A binder for this site on the ribosomal protein eL8/eL30/eS12/Gadd45 domain-containing protein has to cover nonpolar helical surface while accommodating the amides and charged groups around it. Burying hydrocarbon is favorable, but polar groups that lose their water need new partners.

Target sequence: MSIDQILNFLGLAMRAGKVKTGESVIVNEIKKGNLKLVIVANDASDNTAKLITDKCKSYKVPFRKFGNRNELGIALGKGERVNVGITDPGFAKKLLSMIDEYHKE

Starting minibinder, 89 residues: SEKRRLLLSAMRYIMVAYLEDPRRRRRLRREYEREGEEALRRIGKAVFRRRLRYYEFEEEYLELLDRPEVMREFLRRYRGMIERRLRRR

The target's F9, L12, A16, F91 and M98 supply the nonpolar surface, bordered by Q5, N8, R15 and K94. The binder meets them with helix 1, helix 3 and the loop that follows. All structures here are predictions, and every change in binding is computed from them rather than measured. Each step makes one or two substitutions in the working design, the best so far, and is judged against it.

## Step 1: A17T

A17T is expected to reduce affinity and is not retained. In helix 1, the binder's alanine rests against target R15, whereas threonine forms a hydrogen bond to it. The bond may not repay the cost of desolvating a hydroxyl and placing a β-branched residue in a helix.

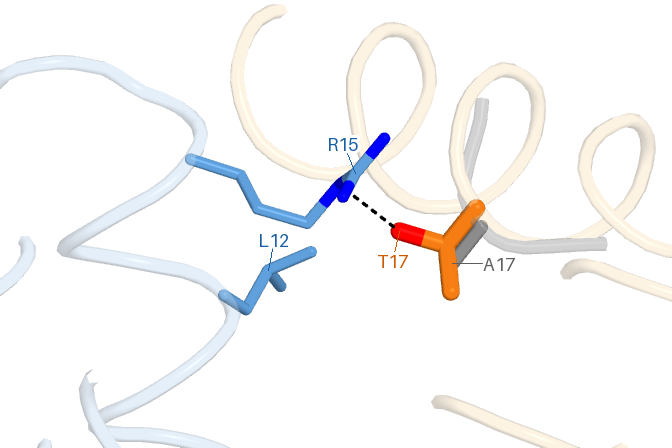
A17T beside target L12 and R15, with the old side chain gray, the new one orange and target residues blue. Dashes in these pictures mark polar contacts in a single prediction; the description keeps to bonds found in a majority of the models.

## Step 2: Y54N and F57D

Together, Y54N and F57D are expected to reduce affinity greatly. Binder Y54, in helix 3, lies against target Q5 and N8 and makes a backbone hydrogen bond with Q5, while loop residue F57 covers target F9 and K94. The variant has no reliably predicted binding mode. Losing aromatic surface is a plausible cause, but the two effects cannot be separated.

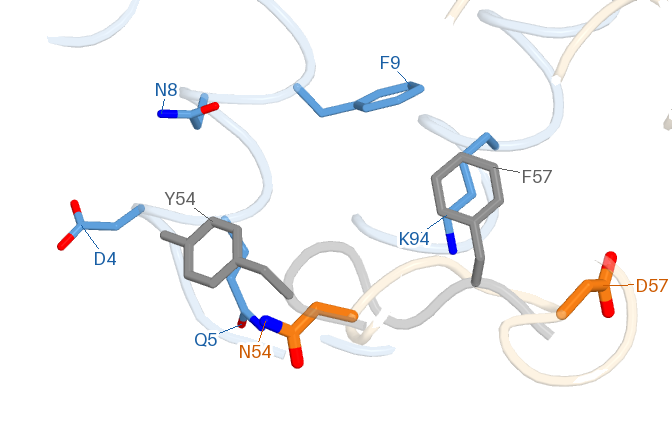
Y54N and F57D laid onto the earlier pose, with target D4, Q5, N8, F9 and K94.

## Step 3: F57W

A large loss of affinity is predicted for F57W. The contacts of phenylalanine with target F9 and K94 give way to an uncertain placement of the binder. Tryptophan is also aromatic, so its larger, differently shaped ring system may be the difficulty.

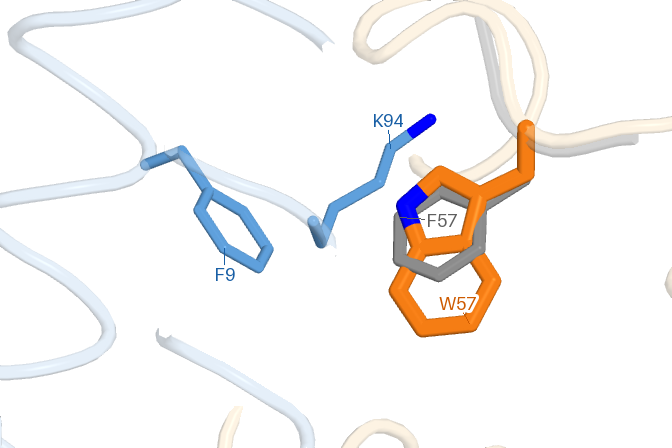
F57W with target F9 and K94.

## Step 4: L6Q and Y55V

Combining L6Q with Y55V is expected to reduce affinity sharply, so the starting sequence remains the working design. Binder L6, in helix 1, touches target G90 and F91. Binder Y55, in helix 3, spans target N8, F9, L12 and M98, with a hydrogen bond to N8 and a backbone hydrogen bond to K94. No dependable complex emerges for the variant. Glutamine brings polarity to a nonpolar contact and valine lacks tyrosine's reach and hydroxyl, so either could be responsible.

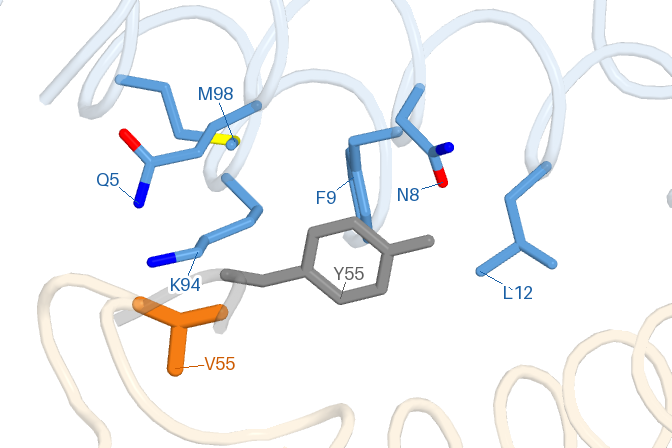
Y55V laid onto the earlier pose, with target Q5, N8, F9, L12, K94 and M98.

## Step 5: Y13F

Y13F is expected to enhance affinity and enters the working design. Both rings sit against target L12, R15 and A16 from helix 1. The tyrosine hydroxyl has no modelled hydrogen bond to the target, so removing it may make the ring cheaper to bury.

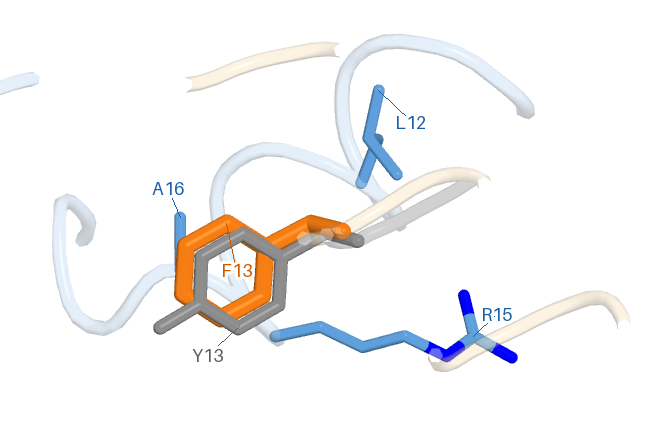
Y13F with target L12, R15 and A16.

## Step 6: F13I

With F13I, predicted affinity falls steeply. Isoleucine still reaches target L12, R15 and A16, but binder I14 loses contact with target L12, and binder A17 with target R15. A flat ring, whether tyrosine or phenylalanine, appears to seat this part of helix 1 better than a branched aliphatic group.

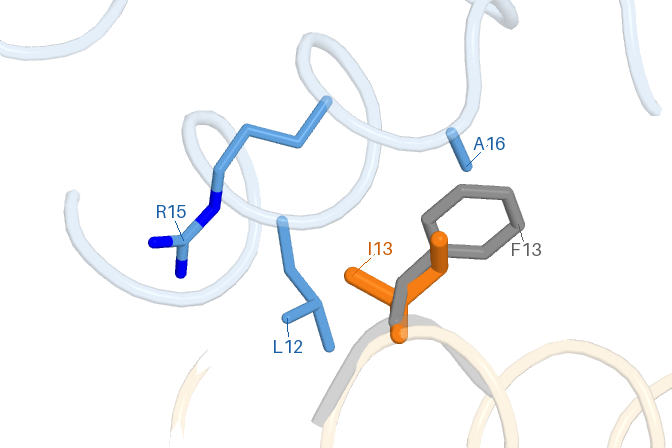
F13I with target L12, R15 and A16.

## Step 7: R5M

R5M is expected to reduce affinity. Neither residue at this helix 1 position makes a persistent contact with the target, yet binder I14 and A17 again disengage from target L12 and R15. The local contacts do not explain this distant change.

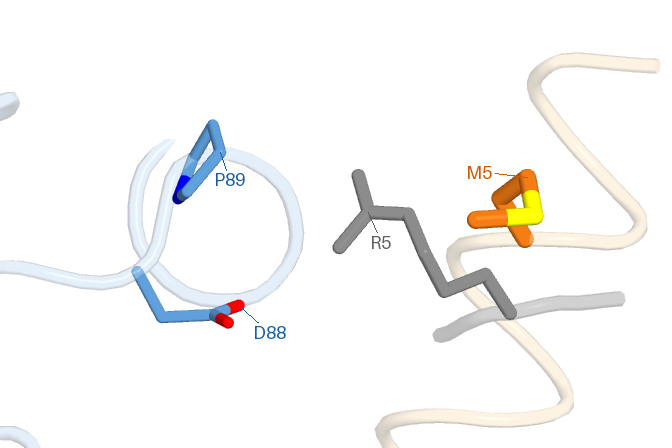
R5M with target D88 and P89.

## Step 8: L6F

L6F is expected to enhance affinity greatly and is carried forward alongside Y13F. Phenylalanine keeps leucine's contacts with target G90 and F91 and adds K94. Glycine leaves the helix surface open and lysine offers a long hydrocarbon stem, so a broad ring probably covers this patch more completely.

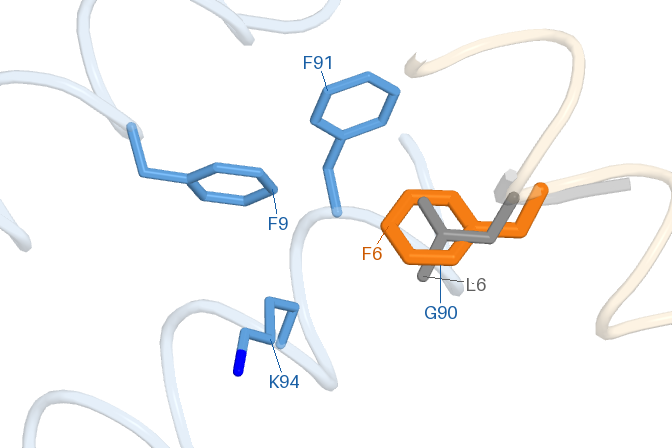
L6F with target F9, G90, F91 and K94.

## Step 9: F57W

Repeated in the new working design, F57W is again expected to reduce affinity greatly. Phenylalanine lies against target F9 and K94, whereas the tryptophan variant cannot be placed with confidence. The changes in helix 1 apparently do not compensate for extra bulk in the loop.

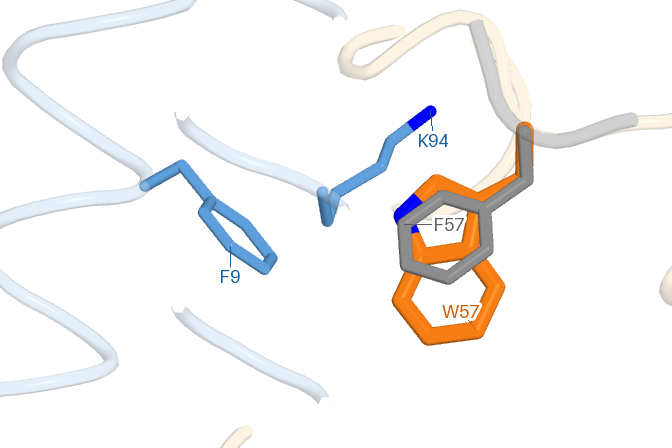
F57W beside target F9 and K94.

## Step 10: F57Y

F57Y also brings a large predicted reduction in affinity. Adding only a hydroxyl to the ring that meets target F9 and K94 leaves the binding geometry unresolved. The site may lack either room or a polar partner for that group.

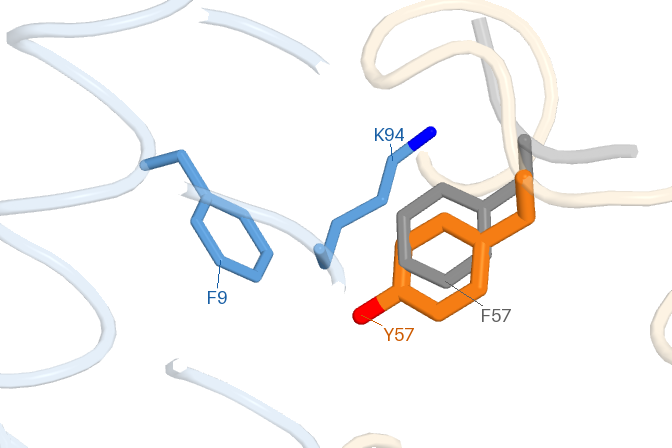
F57Y with target F9 and K94.

## Step 11: F6E

Affinity is expected to drop sharply with F6E. Glutamate exchanges the ring's contacts with target G90, F91 and K94 for a salt bridge to target K93. Binder F13 also loses target R15, and binder I14 loses target L12. An ion pair seems a poor replacement for nonpolar packing that helps position the helix.

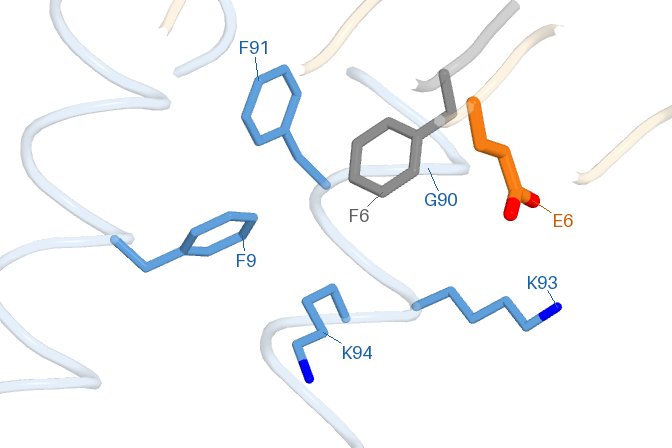
F6E with target F9, G90, F91, K93 and K94.

## Step 12: Y54R and E56G

The pair Y54R and E56G is expected to reduce affinity greatly. Beforehand, binder Y54 covers target Q5 and N8, while loop residue E56 touches target M1, hydrogen bonds to Q5 and makes a backbone hydrogen bond with K94. Afterward, no trustworthy arrangement is predicted. Loss of the ring, the flexibility of glycine or both could contribute.

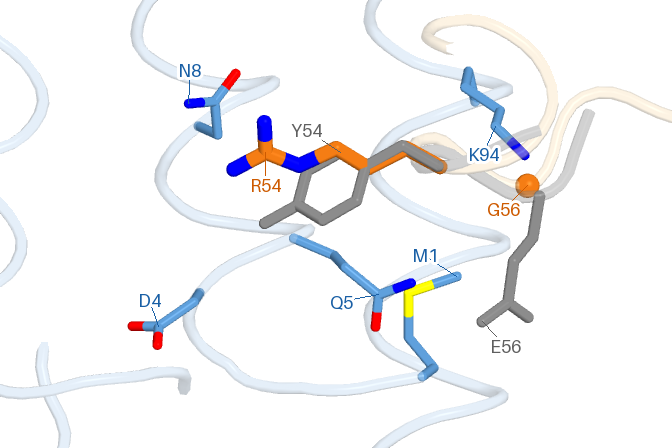
Y54R and E56G laid onto the earlier pose, with target M1, D4, Q5, N8 and K94.

## Step 13: R5E and E56K

Made together, R5E and E56K are expected to enhance affinity, and both are retained. Binder position 5 still has no lasting target contact. Binder K56 keeps the contact with target M1 and the backbone hydrogen bond to K94, but loses the bond to Q5. These contacts do not account for the gain. The charge reversals may improve longer-range electrostatics, though neither can be credited alone.

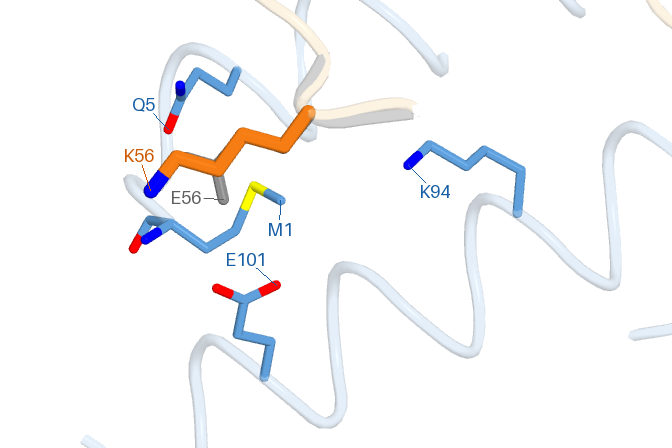
E56K with target M1, Q5, K94 and E101.

## Step 14: F6A

F6A is expected to reduce affinity severely. In the current working design, the binder's ring contacts target F9 as well as G90, F91 and K94. With alanine the complex is no longer well defined, probably because a methyl group cannot span that surface.

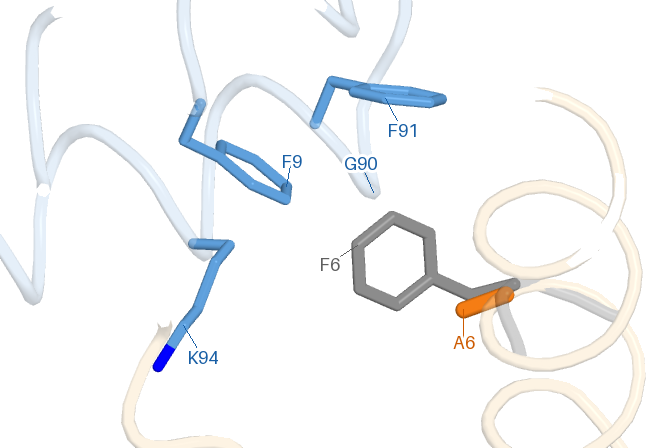
F6A laid onto the earlier pose, with target F9, G90, F91 and K94.

## Step 15: F57V

Much weaker binding is predicted for F57V. Replacing the ring that covers target F9 and K94 leaves no convincing bound orientation. Since smaller, larger and more polar replacements all fare poorly, this position appears to depend on phenylalanine's shape as well as its hydrophobicity.

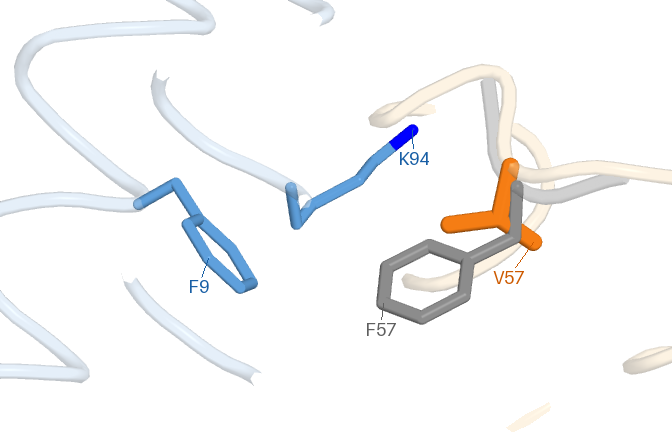
F57V laid onto the earlier pose, with target F9 and K94.

## Step 16: F6E

In this background, F6E is once more expected to reduce affinity greatly, and phenylalanine stays. Glutamate gives up target F9, G90, F91 and K94 and this time finds no stable partner. Binder F13 gains target F91 but loses R15, and binder Y55 loses target M98, suggesting that the interface shifts without the ring.

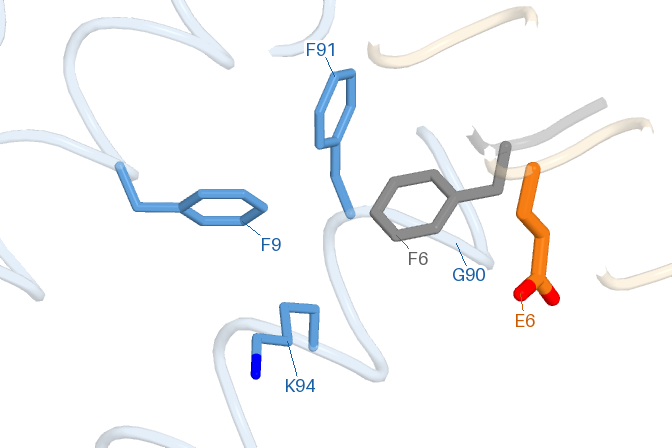
F6E with target F9, G90, F91 and K94.

## The resulting design

The best design comes from step 13 and carries R5E, L6F, Y13F and E56K. Together, these substitutions are expected to enhance affinity greatly over the start.

Final sequence: SEKREFLLSAMRFIMVAYLEDPRRRRRLRREYEREGEEALRRIGKAVFRRRLRYYKFEEEYLELLDRPEVMREFLRRYRGMIERRLRRR

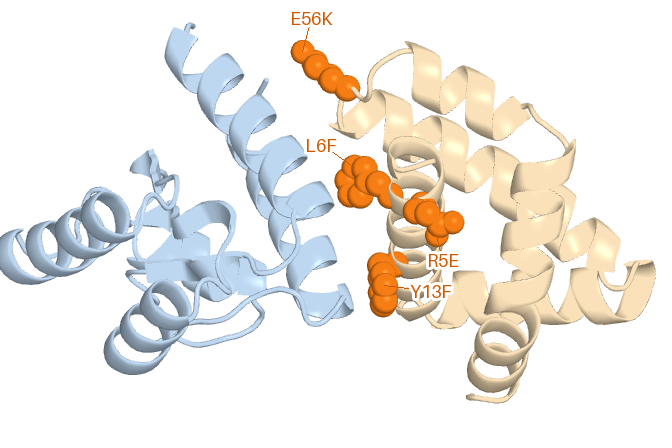
The final complex, with the target pale blue, the binder pale orange and side chains that differ from the start as orange spheres.

The predictions favor phenylalanine at three binder positions: 6 against target F9, G90, F91 and K94; 13 against target L12, R15 and A16; and 57 against target F9 and K94. They also support keeping binder Y54 and Y55, which combine packing with hydrogen bonds, although each is changed only as part of a pair. Binder E5 and K56 are likewise favored only as a pair. Binder I14 on target L12, the salt bridge from binder E20 to target R15 and the hydrogen bond from binder R51 to target N8 complete the modelled interface but remain untested.

On the binder, the predictions disfavor a small or acidic residue at 6, β-branched replacements at 13 and 17, methionine at 5 and every alternative tried at 57. Overall, they favor well-fitted nonpolar rings over new polar contacts gained at the expense of packing.